# Fitting a nanobody to a helix-turn-helix protein

The surface this nanobody covered was rich in lysine and arginine, with a few hydrophobic side chains among them, spread over helices and neighboring strands and loops. It belonged to a helix-turn-helix type 11 domain-containing protein from Gammaproteobacteria. All structures and binding effects here were computed, and none was checked by experiment.

Target sequence, possibly a single domain: MTSKPSKTQTSFLRRLLVAHLIENDCNTVLKIVKATGMPRRTAQDTIKALHEIEVIIEQYSKGKYRVIDWGAVNKVWIENNLTHVCNVLSYPCVELELNRRTLE

Starting nanobody: QVQLQESGGGLVQAGGSLRLSCAASGSTDSIIDMGWYRQAPGKLRELVAAIDTDGDTVYADSVKGRFTISRDNAKNTVYLQMNSLKAEDTAVYYCNAAANEDGDYREYWGQGTQVTVSS

The two are predicted to dock like this:
């Protein structure tokens, strides 16, 4: 078992993961919960906290989100490092890994 | 400002079926999803199923294929059809609604309804 990641690290990586999910059709609380297994409240709190890393989202319909501005976040890095992010957060994210299993 | 009223629990034989209902009243326009959690003695409350306003659903792995959540938008009511019930489904089932009220995320809970599955 690796050492426990800090709350700073998990908060940041969870925000990166949630922004990635919103961009890739998991753009509601329930879709995020389904993809990650995180509690519904955690998903909602993370959505609300995206502005703290300068990722701007909008709620364009009740409970539905889209990313408007990635700010300084490198979304390609997230795509290429999903396994690492899920491992640090201890989320199974199995469907995300299957979608990435082709070579990049 | 959301009130939830559950009904439909009870005692049922293993392999049987039950249908739970949860009607929402009050500030229902703020609701973004509704669903069901359950809690067995000595266990944590766990999500069973939820459905949002678009009809997207999530299910716990332990109930997939056996339980179906649905909604009646006109009545602000969600239903949980529970088929092929097992002893491990015995729990208090709680209706839950998540709402966005002026940017604040709120959760509302029903009183709970007992489901008991006998062998």
């Amino acid at each position: 078992m690796t050492s426990k990641p800090s709350k700073t690290q998990t908060s940041f990586l969870r925000r990166l993961l949630v922004a990635h999910l919103i961009e890739n059709d998991c753009n509601t609380v329930l879709k995020i919960v389904k993809a990650t297994g995180m509690p519904r409240r955690t998903a909602q709190d993370t959505i609300k906290a995206l502005h703290e890393i300068e990722v701007i989202i909008e709620q364009y319909s009740k409970g539905k989100y889209r990313v408007i501005d990635w700010g300084a976040v490198n979304k390609v890095w997230i795509e290429n490092n999903l396994t690492h992010v899920c491992n640090v957060l201890s989320y199974p994210c199995v469907e995300l890994e299957l979608n990435r299993r082709t070579l990049e | 400002q959301v009130q939830l009223q559950e009904s439909g629990g009870g005692l049922v034989q293993a392999g049987g079926s039950l249908r739970l209902s949860c009607a929402a009243s009050g500030s229902t326009d703020s609701i973004i999803d509704m669903g069901w959690y359950r809690q067995a003695p000595g266990k944590l409350r766990e999500l069973v199923a939820a459905i949002d306003t678009d009809g997207d659903t999530v299910y716990a792995d332990s109930v997939k294929g056996r339980f179906t959540i649905s909604r009646d938008n006109a009545k602000n009511t969600v239903y949980l059809q529970m088929n092929s019930l097992k002893a491990e489904d015995t729990a208090v089932y709680y209706c839950n609604a998540a709402a966005n009220e002026d940017g604040d995320y709120r959760e509302y809970w029903g009183q709970g309804t007992q489901v008991t599955v006998s062998s």

Residues are numbered sequentially along each chain, not by an antibody scheme. A script chose the mutations, applying each design's changes to the best binder so far, called the template.

1. D52F was predicted to be unfavorable for binding. In CDR2, the aspartate had rested against the target's L30. The phenylalanine reached the target's T28 as well, but the nanobody shifted, and its A50 and V58 lost their hold on that leucine. The ring may have been too bulky for this spot.

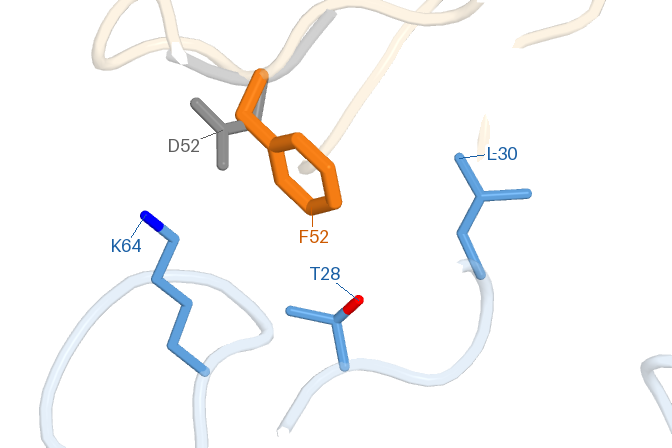
D52F near the target's T28, L30 and K64, with the old binder overlaid on the new pose, the old side chain gray, the new one orange and target residues blue. Here and below, any dashes link polar atoms that lie close in one sampled model; the description keeps to bonds found in a majority of the models.

2. Against the template, V58M likely tied on binding. The longer CDR2 side chain kept valine's contacts with the target's L30 and K34 and added V33. The binder's D33 meanwhile slipped off that leucine, so gains and losses may have canceled. The template stayed unchanged.

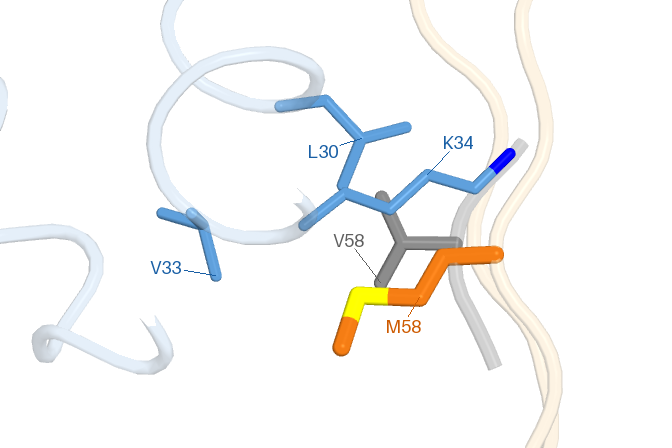
V58M with the target's L30, V33 and K34.

3. D33Q+G103D made the nanobody a poorer binder in the model. In CDR1, glutamine still lay against the target's L30 but gave up aspartate's salt bridge to R40. The pose moved, and the binder's N96 lost its hydrogen bond to the same arginine. Position 103 in CDR3 only grazed the target's K48 either way, making the lost charge the likelier cause.

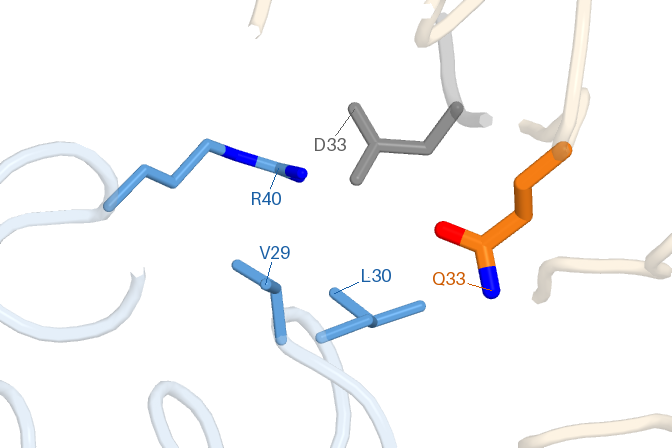
D33Q with the target's V29, L30 and R40.

4. N96G+Y105F, both in CDR3, yielded a looser predicted binder. Glycine could not replace asparagine's hydrogen bond to the target's R40, while phenylalanine sat against the target's Q44 as tyrosine had. The missing bond was a plausible cause, though this design alone could not separate the two mutations.

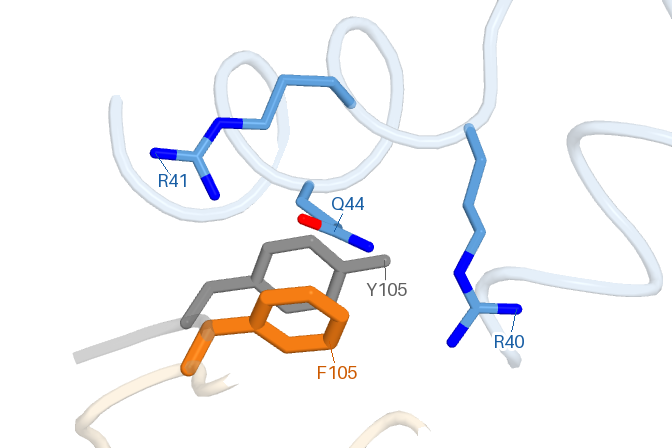
Y105F with the target's R40, R41 and Q44.

5. With D33Q alone, predicted binding went down sharply. The aspartate had touched the target's L30 and paired with R40; with glutamine, the model could not place the nanobody reliably. Together with design 3, this suggested that the position needed a negative charge, which a neutral amide could not supply.

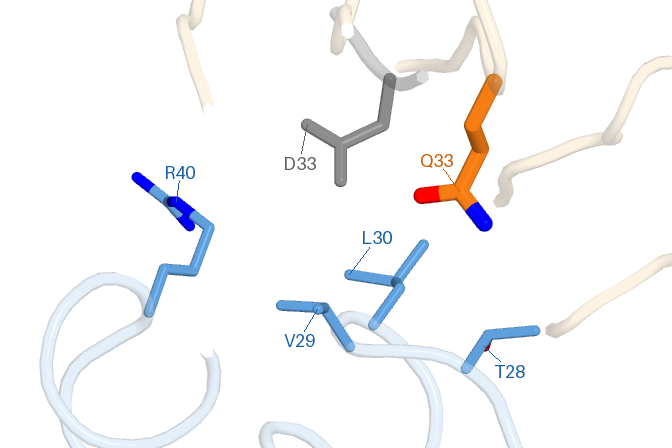
D33Q with the target's T28, V29, L30 and R40.

6. According to the model, E107K likely diminished binding greatly. This CDR3 glutamate had only brushed the target's R40 and R41, yet the lysine version had no dependable pose. Charges act at a distance, so reversing one beside two arginines probably turned attraction into repulsion.

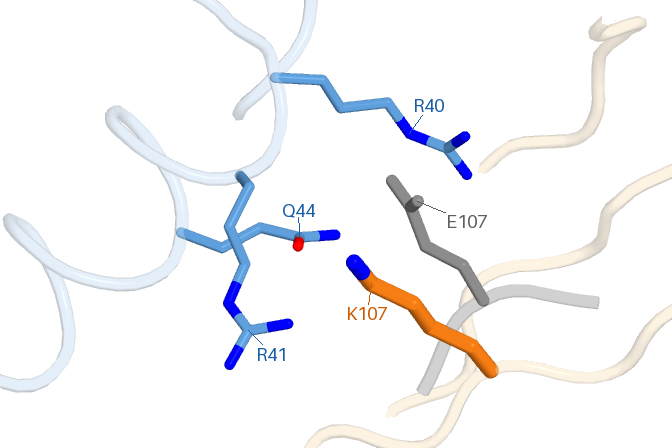
E107K with the target's R40, R41 and Q44.

7. Y105F alone was computed to be favorable. Tyrosine had leaned on the target's Q44, whereas phenylalanine also contacted V29, I47 and K48. Without its hydroxyl, the ring presumably settled more easily among those nonpolar atoms. This became the template, and pointed to N96G as the liability in design 4.

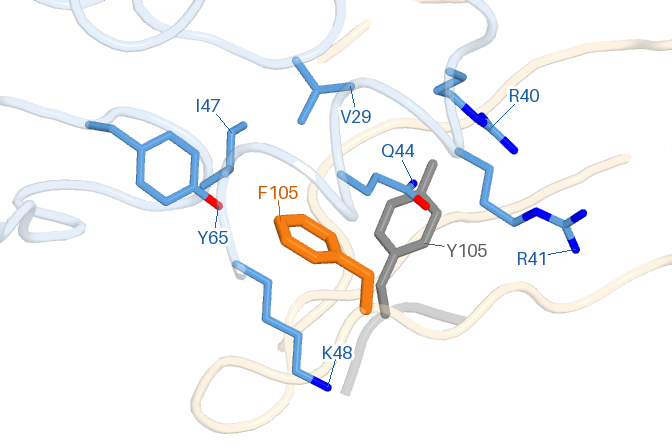
Y105F with the target's V29, Q44, I47, K48 and Y65.

8. A98F likely lost to the new template on binding. In CDR3, alanine had hardly reached the target's R40 and Q44, while phenylalanine pressed against both and against R41. However, the binder's N100, D104 and F105 lost contacts with the target's Y65, K48 and V29, respectively. In this template, the ring seemed to unsettle its own loop.

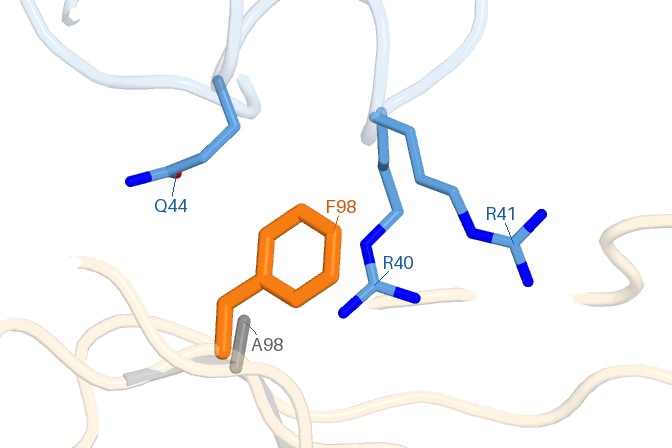
A98F with the target's R40, R41 and Q44.

9. D29G+E107L made a much poorer predicted binder. In CDR1, position 29 lost a backbone hydrogen bond to the target's K62, and leucine at 107 removed the negative charge near the target's R40. The nanobody shifted, pulling its F105 off the target's V29 and I47. The drop echoed design 6, although either mutation could have contributed.

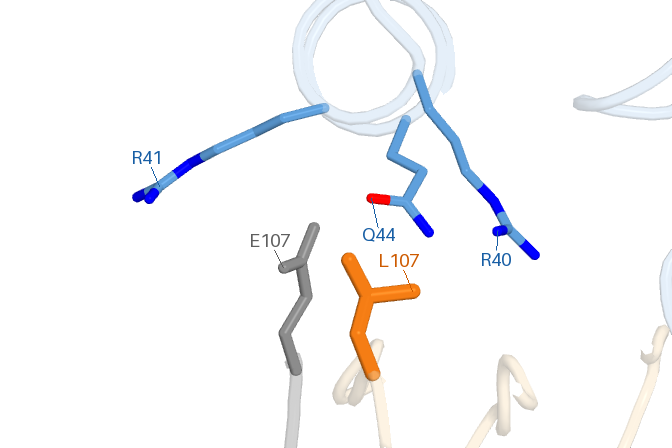
E107L with the target's R40, R41 and Q44.

10. D52E+D56Q, both in CDR2, yielded a far looser binder in the model. Glutamate kept position 52's hydrogen bond to the target's T28 but left L30, and Q56 hydrogen-bonded to the target's K31, where aspartate had packed. The pose changed, breaking several CDR3 contacts and bringing the binder's K64 near the target's like-charged K34. Added length, lost charge or both may have been responsible.

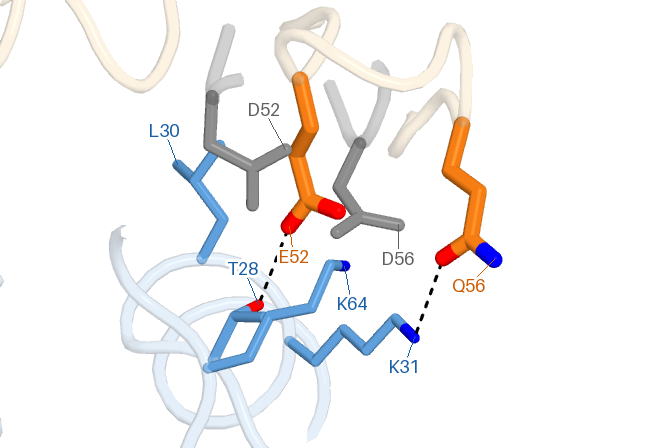
D52E+D56Q with the target's T28, L30, K31 and K64.

11. With I31Y, predicted binding went down. Both versions of this CDR1 residue merely skimmed the target's K62, so the ring gained no real contact. The binder's F105 lost touch with the target's K48, but the local contacts did not explain the result.

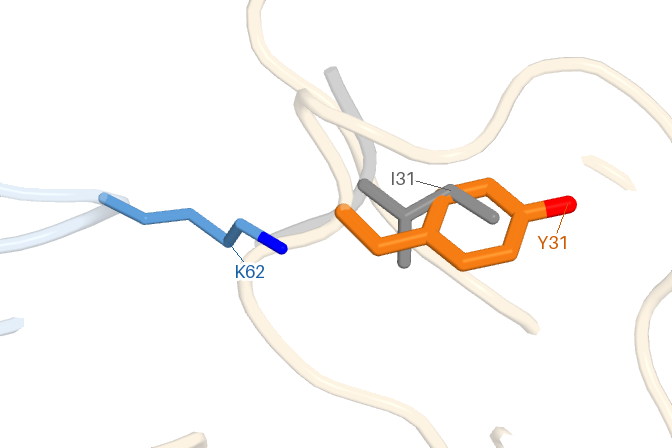
I31Y with the target's K62.

12. From what the model said, T28E likely had no effect on binding. Threonine and glutamate alike sat at the fringe of CDR1, scarcely meeting the target's K62. The added charge formed no salt bridge, and the mutation was not kept.

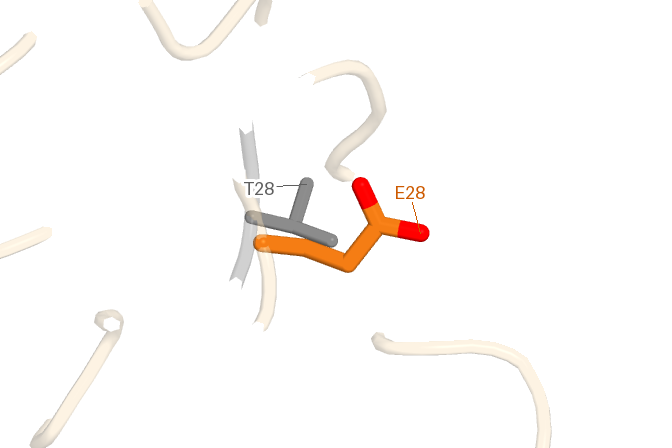
T28E, with no target residue close enough to draw.

13. V58M, now alongside F105, was predicted to be favorable. Methionine stayed on the target's L30 and traded K34 for V33, a hydrophobic partner suited to its flexible side chain. The binder's D29 also gained a salt bridge to the target's K62. This became the template. Since the same mutation had tied in design 2, its benefit apparently depended on position 105.

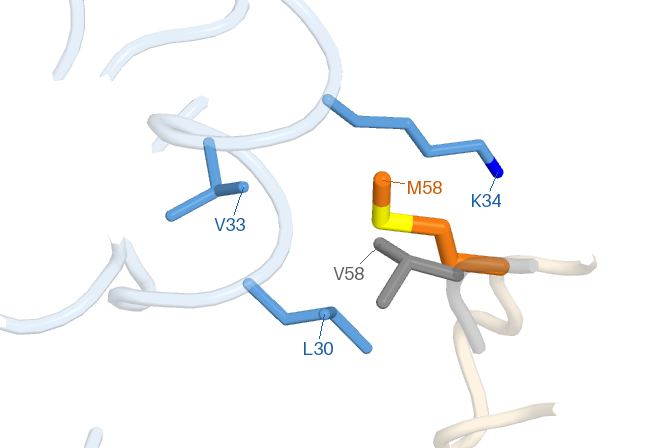
V58M with the target's L30, V33 and K34.

14. Against that template, I51L+G103Q likely lost on binding. Before and after, position 51 in CDR2 made only glancing contact with the target's L30, as did position 103 with the target's K48. The binder's F105 even regained the target's V29, so the contacts left this loss unexplained.

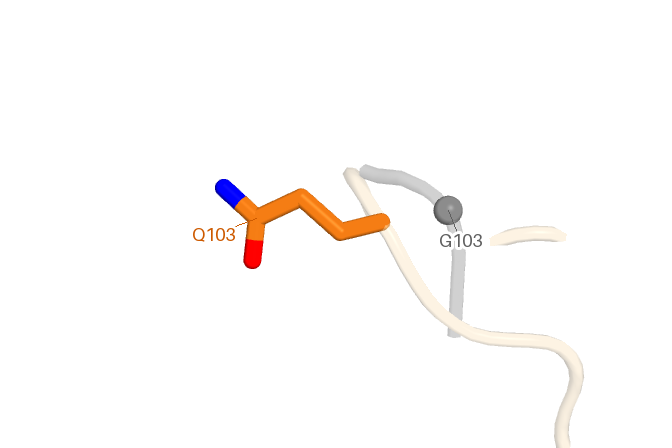
G103Q, with no target residue close enough to draw.

15. A98F, applied to the template carrying M58, made a much poorer predicted binder. Phenylalanine turned alanine's faint contact with the target's R40 into close packing, but two salt bridges disappeared: the binder's D104 with the target's K48, and its E107 with R40. The ring may have been hard to accommodate in this arrangement.

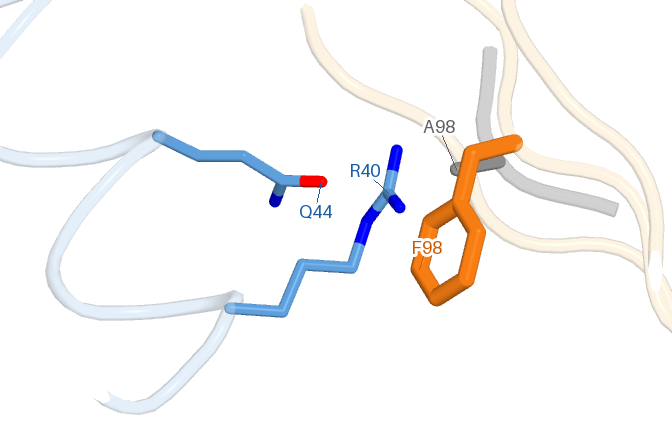
A98F with the target's R40 and Q44.

16. I32G+A98F yielded a tighter predicted binder. Glycine gave up isoleucine's packing against the target's G63, and F98 again lay on the target's R40. The binder's D104 still lost its salt bridge, but its D33 gained packing and a hydrogen bond to the backbone of the target's L30, and its D52 paired with the target's K31. Trimming CDR1 may have let the nanobody settle around the ring, though I32G was never tested alone. Both mutations entered the template.

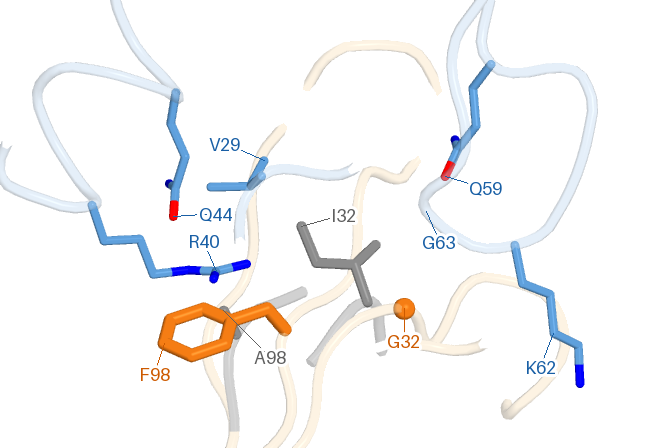
I32G+A98F with the target's V29, R40, Q44, Q59, K62 and G63.

17. With S30L, predicted binding stayed put. Serine and leucine each barely reached from CDR1 to the target's Q59, so the larger side chain seemingly found little to bury. The template kept its serine.

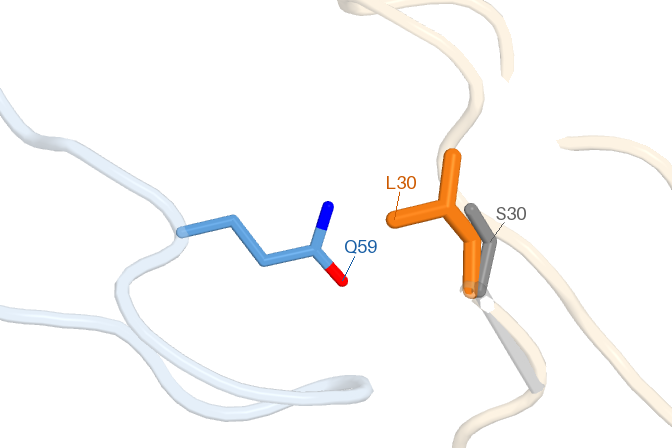
S30L with the target's Q59.

The best binder overall was design 16, carrying I32G+V58M+A98F+Y105F. It had a confidently modeled interface and was predicted to bind far better than the starting nanobody.

Final sequence: QVQLQESGGGLVQAGGSLRLSCAASGSTDSIGDMGWYRQAPGKLRELVAAIDTDGDTMYADSVKGRFTISRDNAKNTVYLQMNSLKAEDTAVYYCNAFANEDGDFREYWGQGTQVTVSS

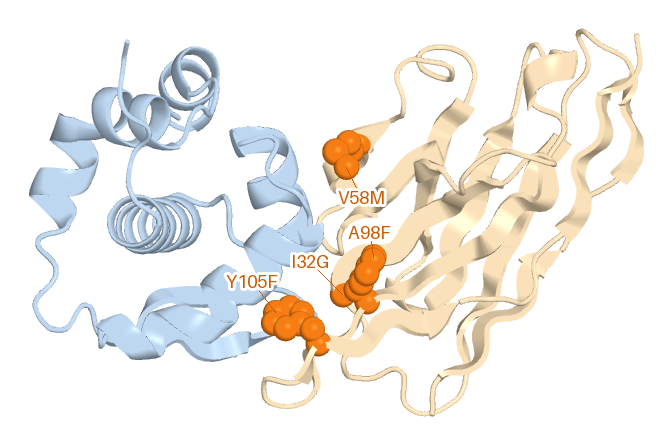
The final complex, with the target pale blue, the binder pale orange and side chains that differ from the start as orange spheres.

For this target, the predictions favored acidic side chains facing its basic ones. The binder's D33 paired with the target's R40, and its D52, D54 and D56 gathered around the target's K31, with D54 also reaching the target's K64. Designs that kept the binder's E107 and N96, both near that arginine, fared better than their altered counterparts.

The predictions also favored two hydrophobic anchors: methionine at binder position 58, against the target's L30, V33 and K34, and phenylalanine at 105, against the target's Q44, I47, K48 and Y65. Phenylalanine at 98 paid off only together with glycine at 32. The changes to avoid, by these estimates, were neutralizing binder position 33, making 107 positive, putting a ring at 52, and enlarging fringe residues that had little to touch.